Researcher: The target is a bacterial HNH endonuclease, with this sequence: MVHFEKSQPAPECLDTEKAKANGDYKCGDVLERTKIDFKNKCYICGYKEPVTINVEHFRPHKSNKDLKFQWENLFWSCSHCNNTKLDNYDDIIDCTDINEDVENRLKITMKPFPKETVTIEPLDQNPSTLSTVELLKAVFNGTTKLKTIEASNLRNKILEDILDFQEYLNNYYKDGFDDDDKAIFLAHIKRHLKKSSNFTAFKRWIIRENEVLLADFEQYFD

The starting design is a 92-residue minibinder: GNALVDKKLRKYIAIYEKKGPTLENIKEFLAELIDVFKQFKKDNPGSPEAVKVADKNLGHLEGVDEAIEDLTPEDQVDAFQGIVKKYKKAMQ

Structure prediction before any mutation:
């Protein structure tokens, strides 16, 4: 999870649709603005441009029209993560609130060997941190046979993206490359560390876990 | 690998080596090269090999384009020269 800022003001159509008996919260520019605000990434797993992604409610509305049409409650989520969350993971970290400091509350690592494994560690004991850890474990490991297959596909996508990033990191420090090559490697390292990149949280944790990398690249966390 | 792609790459390398590596010129150069590979992909829809070549080059070029504004002017010049070197070598 990384922080995303919700653009303001709220789409005007939400008030209009809330007044209807059968209003549609996916009105006007809601989908497009939510897509842009979340950089077209699932807010839970960080997967960019997944096949199935949509506007979902952060807090279940349960017939509450205020929550159903509240702009601040509309998030960009893939089907896998949304279906996993609806199974029992409420009261998670709100990644749109900068004061929640989501990146410093969750340590997220990928171990590629012998089997690709995602480890999620709480960095505090706040109930919302602990709930978020359990949601992310369920997302990356699966809770049913079908969800286990989806989780495995997701881990393979994470591994592919991390390997590309690590190759640029290795090349950046490798002897024999000139300044021209290193400028290109740096551009790609910066791209991978952007909030808009695929699986950003995993790659930022690779940087945080190494003192030399942190000193060289922390400045590029947007 | 494609003679039309190589011809376009030589053209844009020659143009932008003469114009010099300002940020504006580098972004124009990147846009022209990205268009070369987008058009190559569009012209070869039934070739998995052509799609793979186009996607690899687009990922590389679009990645640099996304980050180029955030580099120092020296690193922008170096990145431009690195791209030119890469494609000159590939066309040999």
């Amino acid at each position: 999870m990384v922080h995303f800022e919700k653009s303001q003001p709220a789409p005007e159509c939400l008030d209009t649709e809330k007044a209807k008996a059968n209003g549609d919260y996916k009105c006007g520019d809601v989908l497009e603005r939510t897509k842009i605000d979340f950089k077209n990434k699932c807010y839970i797993c960080g997967y960019k441009e997944p096949v199935t992604i949509n506007v979902e409610h952060f807090r279940p509305h349960k017939s509450n029209k205020d929550l159903k049409f509240q702009w601040e409650n509309l998030f960009w989520s893939c089907s896998h993560c949304n279906n996993t969350k609806l199974d029992n993971y409420d009261d998670i970290i709100d990644c749109t609130d900068i004061n929640e400091d989501v990146e410093n509350r969750l340590k997220i690592t990928m171990k590629p060997f012998p089997k690709e494994t995602v480890t999620i560690e709480p960095l505090d004991q706040n109930p919302s941190t602990l709930s978020t850890v359990e949601l992310l474990k369920a997302v990356f490991n699966g809770t049913t046979k079908l969800k286990t297959i989806e989780a495995s596909n997701l881990r393979n996508k994470i591994l592919e993206d991390i390997l590309d990033f690590q190759e640029y990191l290795n090349n950046y420090y490798k002897d024999g490359f000139d300044d021209d090559d290193k400028a290109i490697f740096l551009a790609h390292i910066k791209r991978h560390l952007k909030k808009s990149s695929n699986f950003t949280a995993f790659k930022r944790w690779i940087i945080r876990e190494n003192e030399v990398l942190l000193a060289d690249f922390e400045q590029y966390f947007d | 690998g494609n003679a039309l792609v190589d011809k376009k790459l030589r053209k844009y390398i020659a143009i932008y080596e003469k114009k010099g590596p300002t940020l504006e010129n580098i972004k124009e150069f990147l846009a022209e090269l990205i268009d070369v590979f987008k058009q190559f992909k569009k012209d070869n829809p039934g070739s998995p090999e052509a799609v793979k070549v186009a996607d690899k080059n687009l990922g590389h070029l679009e990645g640099v384009d996304e980050a180029i504004e955030d580099l120092t002017p020296e690193d922008q010049v170096d990145a431009f020269q690195g791209i030119v070197k890469k494609y000159k070598k590939a066309m040999q």

How does it sit on the target?

Modeller: All the structures and binding changes here come from a computational model that assesses predicted interfaces, and none is measured. The binder lays its third and fourth helices against a target helix and the loops at either end.

On binder helix 3, His60 hydrogen bonds to target His188, and Ala67 rests on target Ala187. The binder's Glu66 lies against target Arg191 and Lys194, with a backbone hydrogen bond to Lys194 and a hydrogen bond to Ser196. Its Asp70 interacts with target Lys190 and Lys194, while Leu71, in the following loop, covers target Leu186, Ala187 and Lys190.

Binder helix 4 faces a run of target aspartates. Asp78 sits near target Asp179 and Asp180, Lys85 forms salt bridges with target Asp178 and Asp181, and Ala79 touches target Ala183.

Researcher: What does Gln81 to Arg do on binder helix 4?

Modeller: The modelled interface improves, and this variant becomes the working design. Glutamine only grazes target Asp180, and arginine does much the same. A positive charge may suit this acidic neighbourhood, but the contacts do not explain the gain.

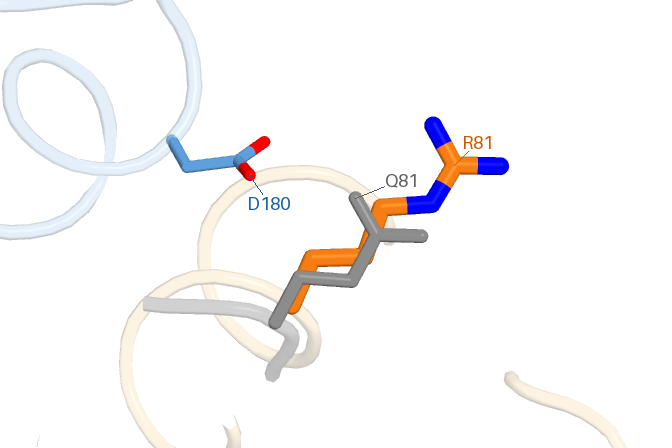
Gln81 to Arg is shown beside target Asp180, with the old side chain gray, the new one orange and the target residue blue. Dashes in these pictures mark polar contacts in a single prediction; the discussion ignores those that don't recur across predictions.

Researcher: And Lys85 to Asn, a turn further along?

Modeller: That is predicted to be severely damaging, so Lys85 stays. Lysine pairs with target Asp178 and Asp181, whereas the asparagine variant cannot be placed reliably on the target. A shorter, neutral side chain presumably lacks the reach and charge for those salt bridges.

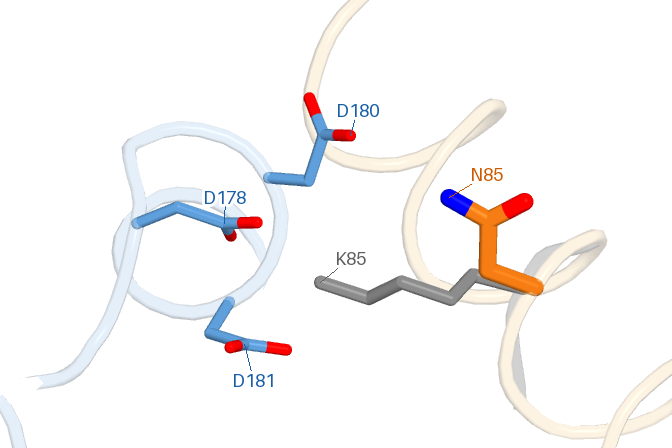
Lys85 to Asn is overlaid on the earlier design's pose, with target Asp178, Asp180 and Asp181.

Researcher: What about Asp78 to Asn, on the same helix?

Modeller: It is predicted to strengthen binding, and Asn78 joins Arg81 in the working design. Aspartate holds a negative charge close to target Asp179 and Asp180. Asparagine is nearly the same shape and still rests against Asp179, so the likely benefit is relief from repulsion without losing that contact.

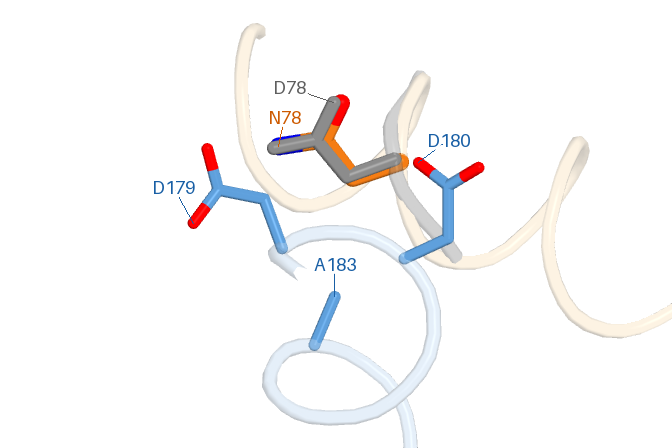
Asp78 to Asn appears with target Asp179, Asp180 and Ala183.

Researcher: How does Asp70 to Glu fare on binder helix 3?

Modeller: It is predicted to be tolerated, with no real gain, and the working design keeps Asp70. Either residue makes the backbone hydrogen bond to target Lys190 and the salt bridge with target Lys194. The flexible lysine can probably accommodate an acid of either length.

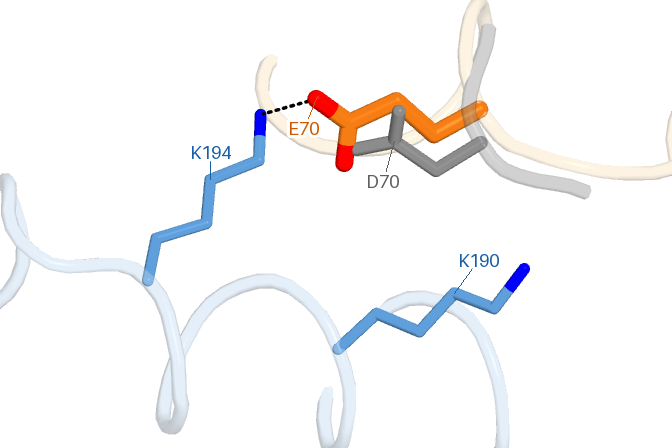
Asp70 to Glu is shown with target Lys190 and Lys194.

Researcher: Suppose the mutation is Glu66 to Trp, also on helix 3.

Modeller: The modelled interface deteriorates sharply, and Glu66 is retained. Tryptophan still leans on target Arg191, but gives up glutamate's packing and backbone hydrogen bond with Lys194, along with the hydrogen bond to Ser196. Binder Ala79 also leaves target Ala183. The bulky ring seems a poor substitute for a flexible acid beside this polar, positively charged patch.

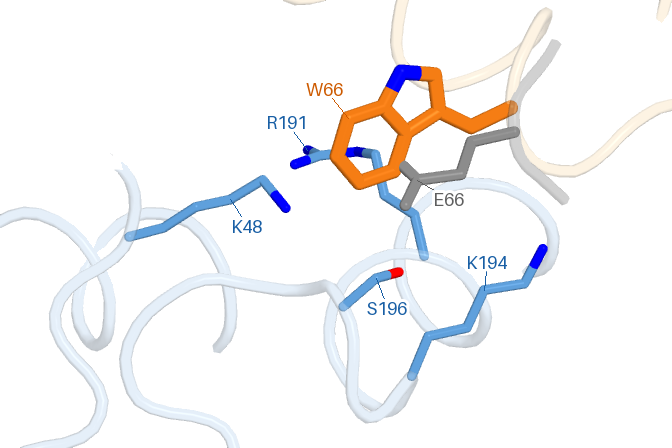
Glu66 to Trp is drawn among target Lys48, Arg191, Lys194 and Ser196.

Researcher: What happens with Gly63 to Gln, a turn earlier?

Modeller: This variant ranks far lower and is set aside. Glycine makes only glancing contact with target Ala187, His188 and Arg191, and with glutamine there is no dependable bound arrangement to inspect. My inference is that the helices pass too closely here to admit a long side chain comfortably.

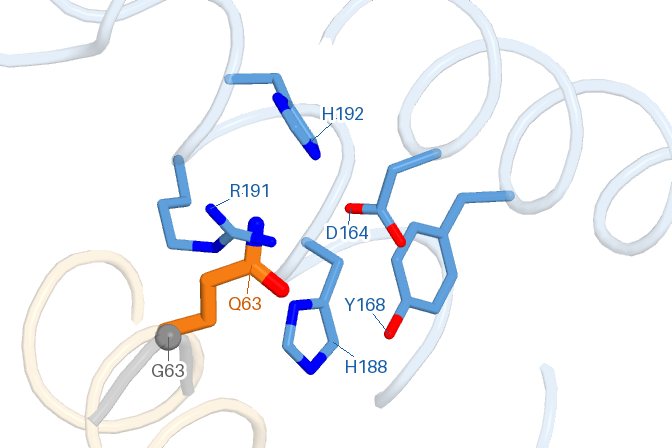
Gly63 to Gln is laid onto the earlier pose, near target residues including His188, Arg191 and His192.

Researcher: Back on binder helix 4, what of Asn78 to Glu?

Modeller: It is predicted to weaken binding greatly, so Asn78 remains. Asparagine rests on target Asp179, while the glutamate variant has no trustworthy placement. Returning a negative charge to this acidic stretch probably restores the repulsion, and the extra length may aggravate it.

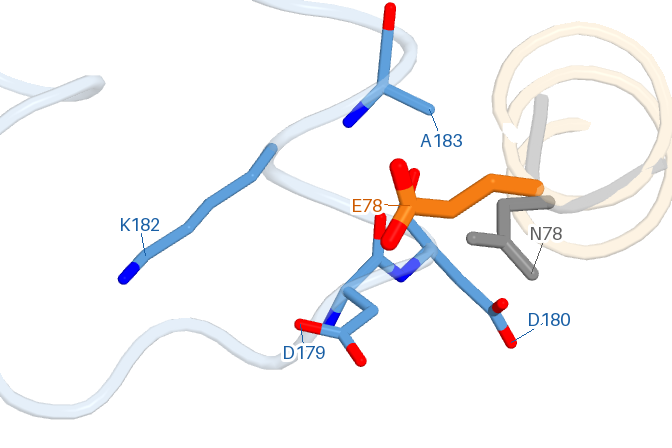
Asn78 to Glu is superimposed on the earlier pose, with target Asp179, Asp180, Lys182 and Ala183.

Researcher: And Ala67 to Tyr, on binder helix 3?

Modeller: The variant ranks much lower, leaving the working design unchanged. Alanine's methyl group sits against target Ala187, a pairing of small residues that can let helices approach closely. The prediction for tyrosine is too uncertain to read contacts from, but its ring plausibly has no room.

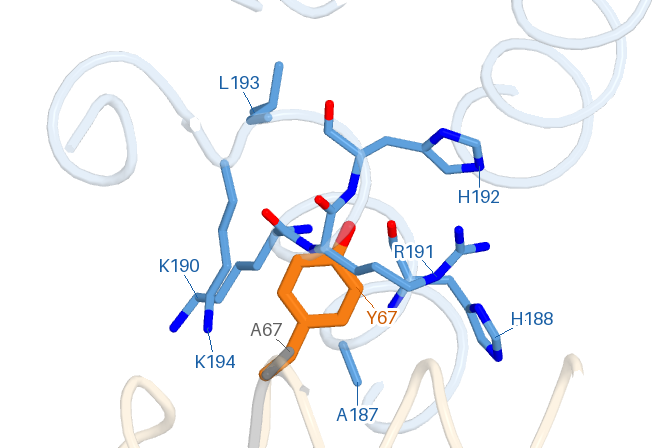
Ala67 to Tyr is placed on the earlier pose, among target residues including Ala187, Lys190, Arg191 and Lys194.

Researcher: What does Ala67 to Leu give?

Modeller: Leucine is also predicted to be highly damaging, and Ala67 stays. It keeps the contact with target Ala187 and reaches Lys190, Arg191 and Lys194. Binder His60 and Asn78 even gain packing against target His188 and Asp180, respectively. However, binder Val64 comes off target Ala187, and Glu66 loses its packing with target Arg191 and its backbone hydrogen bond to Lys194. The larger residue appears to gain contacts by unseating its neighbours.

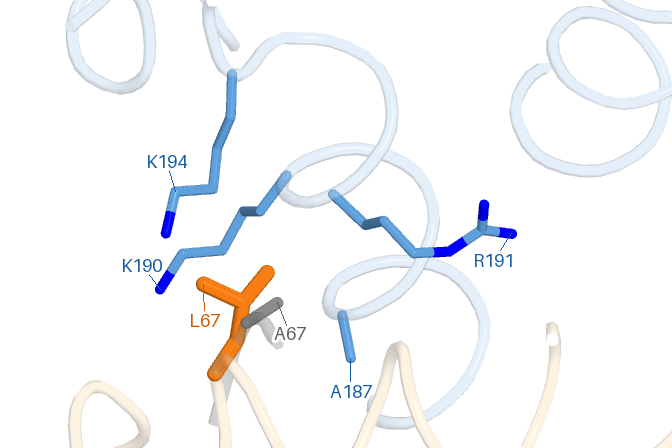
Ala67 to Leu appears with target Ala187, Lys190, Arg191 and Lys194.

Researcher: How about His60 to Tyr, earlier on that binder helix?

Modeller: That mutation is predicted to be advantageous, and Tyr60 is carried forward with Asn78 and Arg81. The backbone hydrogen bond to target His188 survives, histidine's additional hydrogen bond to it goes, and tyrosine now lies against target Ile184. Covering that hydrophobic side chain with a larger ring may outweigh both the lost bond and the loss of binder Ala79's contact with target Ala183.

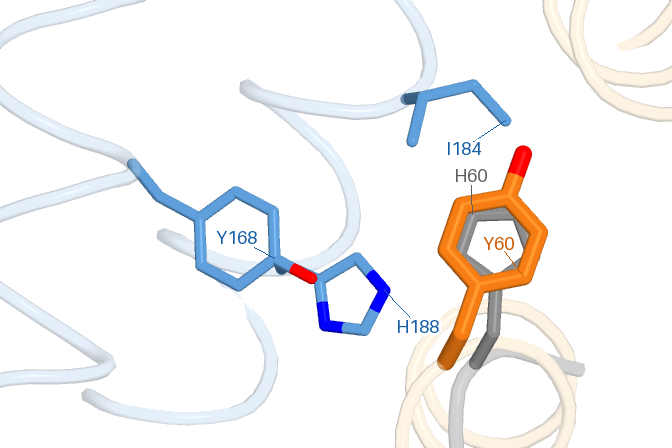
His60 to Tyr is shown with target Tyr168, Ile184 and His188.

Researcher: What is the result of Gly82 to Asn, on binder helix 4?

Modeller: Predicted binding weakens a great deal, so the mutation is dropped. Glycine just brushes target Asp180 and Ile184, and the asparagine variant finds no convincing position on the target. The glycine may matter mainly for the space it leaves.

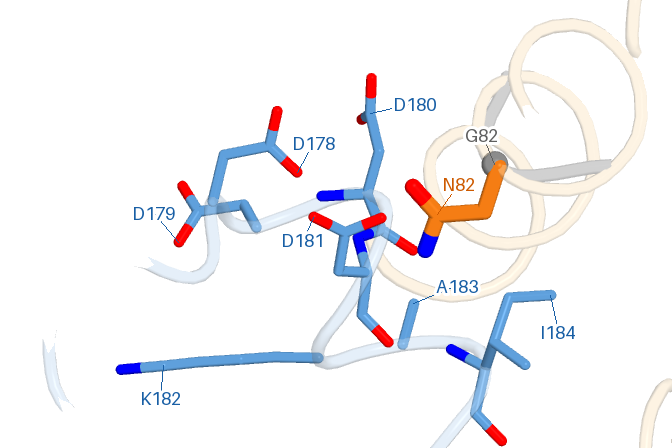
Gly82 to Asn is overlaid on the earlier pose, beside target residues Asp178 through Ile184.

Researcher: And Gly63 to Asn, on binder helix 3?

Modeller: It ranks lower, and the working design keeps Gly63. Where glycine hardly meets the target, asparagine hydrogen bonds to His188 and presses against His188 and Arg191. Binder Tyr60 gains packing with target His188 too. Yet binder Glu66 loses its packing against target Lys194 and its hydrogen bond to Ser196, which suggests that making room here disturbs contacts further along the helix.

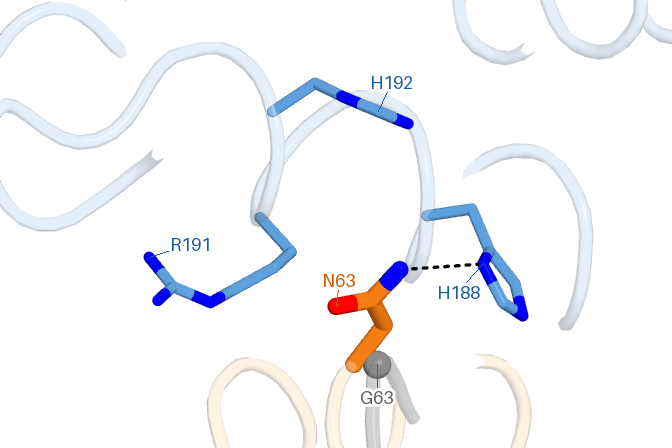
Gly63 to Asn is drawn with target His188, Arg191 and His192.

Researcher: How does Lys85 to His compare, on binder helix 4?

Modeller: The modelled interface deteriorates badly, so lysine is kept. The salt bridges with target Asp178 and Asp181 disappear, and histidine makes no consistent contact in their place. Being shorter and mostly uncharged at neutral pH, it probably shares asparagine's shortcomings here.

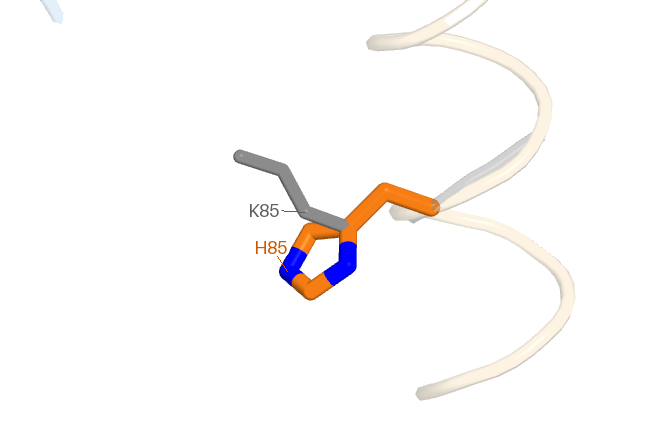
Lys85 to His is shown with the old binder laid onto the new pose and no target residue near enough to draw.

Researcher: What about Asn78 to Arg, on the same helix?

Modeller: The ranking is essentially unchanged, and Asn78 stays. Arginine keeps the contact with target Asp179 and extends to Asp180, while binder Asp75 picks up target Ala183. Meanwhile binder Glu66 loses its packing with target Lys194 and its hydrogen bond to Ser196. The gains and losses may cancel. Avoiding a negative charge seems more important at this position than adding a positive one.

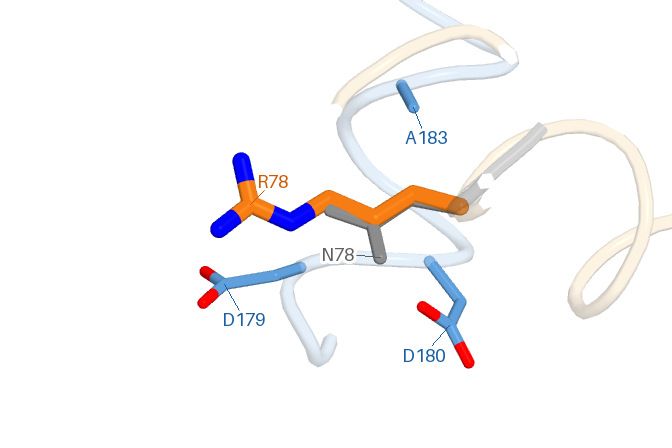
Asn78 to Arg appears beside target Asp179, Asp180 and Ala183.

Researcher: What follows from Gly63 to Glu, on binder helix 3?

Modeller: It is predicted to be very damaging and is not adopted. In place of glycine's faint contacts, glutamate hydrogen bonds to target His188 and His192 and lies against His188 and Arg191. Binder Tyr60 and Val64 gain packing with target His188, and Glu66 gains a salt bridge with target Arg191. But Tyr60 loses its backbone hydrogen bond to His188, and Glu66 loses its packing with target Lys194 and its bond to Ser196. Even chemically sensible new contacts apparently cannot repay the disturbed fit.

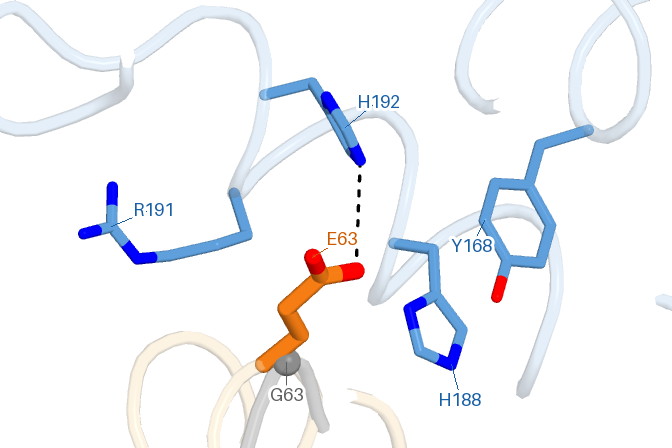
Gly63 to Glu is shown among target Tyr168, His188, Arg191 and His192.

Researcher: And Gly82 to Thr, on binder helix 4?

Modeller: That variant ranks far lower, so Gly82 remains. As with asparagine, its position on the target is unresolved. Threonine's branched side chain may crowd target Asp180 and Ile184, which glycine only skims.

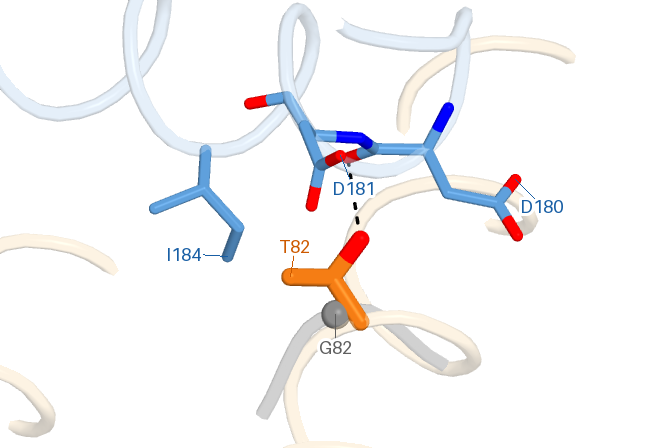
Gly82 to Thr is laid onto the earlier pose, with target Asp180, Asp181 and Ile184.

Researcher: What does Arg81 to His do, next door?

Modeller: Histidine is predicted to be tolerated, ranking about level, and Arg81 is kept. In the working design arginine now rests against target Asp180, whereas histidine scarcely reaches it. Neither that packing nor a full positive charge seems essential, so arginine's advantage over glutamine remains unexplained.

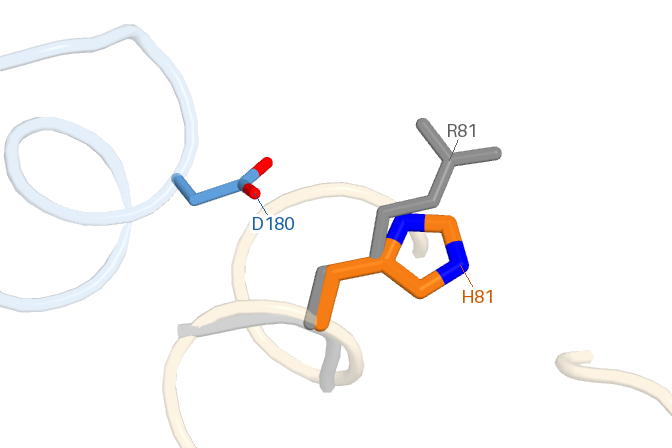
Arg81 to His is drawn beside target Asp180.

Researcher: How does Val64 to Ala fare on binder helix 3?

Modeller: The modelled interface deteriorates, and Val64 stays. Valine nestles against target Ile184 and Ala187, while alanine only grazes Ile184 and His188. Binder Tyr60, Asn78 and Ala79 gain packing with target His188, Asp180 and Ala183, respectively, but Glu66 loses its hold on target Lys194 and Ser196. Valine's bulk probably fills a hydrophobic space and helps keep the helix seated.

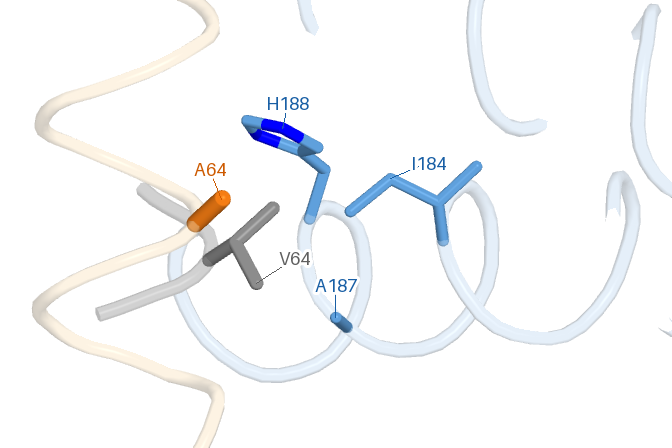
Val64 to Ala appears with target Ile184, Ala187 and His188.

Researcher: Which design ranks highest overall?

Modeller: It is the one combining His60 to Tyr, Asp78 to Asn and Gln81 to Arg. It ranks far higher than the start, and its interface is predicted with confidence. Its sequence is: GNALVDKKLRKYIAIYEKKGPTLENIKEFLAELIDVFKQFKKDNPGSPEAVKVADKNLGYLEGVDEAIEDLTPEDQVNAFRGIVKKYKKAMQ

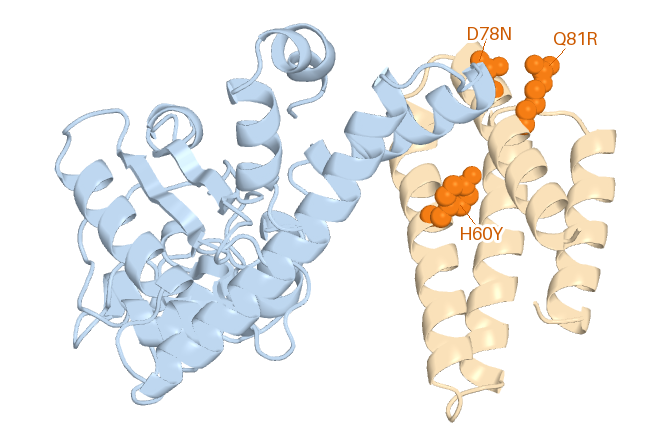
The whole final complex shows the target in pale blue, the binder in pale orange and the side chains that differ from the start as orange spheres.

Researcher: So what does this target want from a binder?

Modeller: The predictions favor a close-fitting hydrophobic centre. Binder Tyr60, Val64 and Ile83 gather around target Ile184, while Val64, Ala67 and Leu71 cover target Ala187. Size matters at each position tested there: tyrosine is preferred to histidine at 60, valine to alanine at 64, and alanine to leucine or tyrosine at 67. Glycine outranks every replacement tried at binder positions 63 and 82, probably because space is tight.

On either side, they favor charges that suit the target. Facing its basic end, around Lys190, Arg191 and Lys194, the binder does best with Glu66 and either acid at 70. Facing target Asp178 through Asp181, it does best with the long, positive Lys85, asparagine or arginine at 78, and arginine or histidine at 81.

They argue against an acid at 78, a shorter neutral residue at 85, a bulky ring at 66, and added bulk at 63, 67 or 82, even when the larger side chain makes new contacts of its own.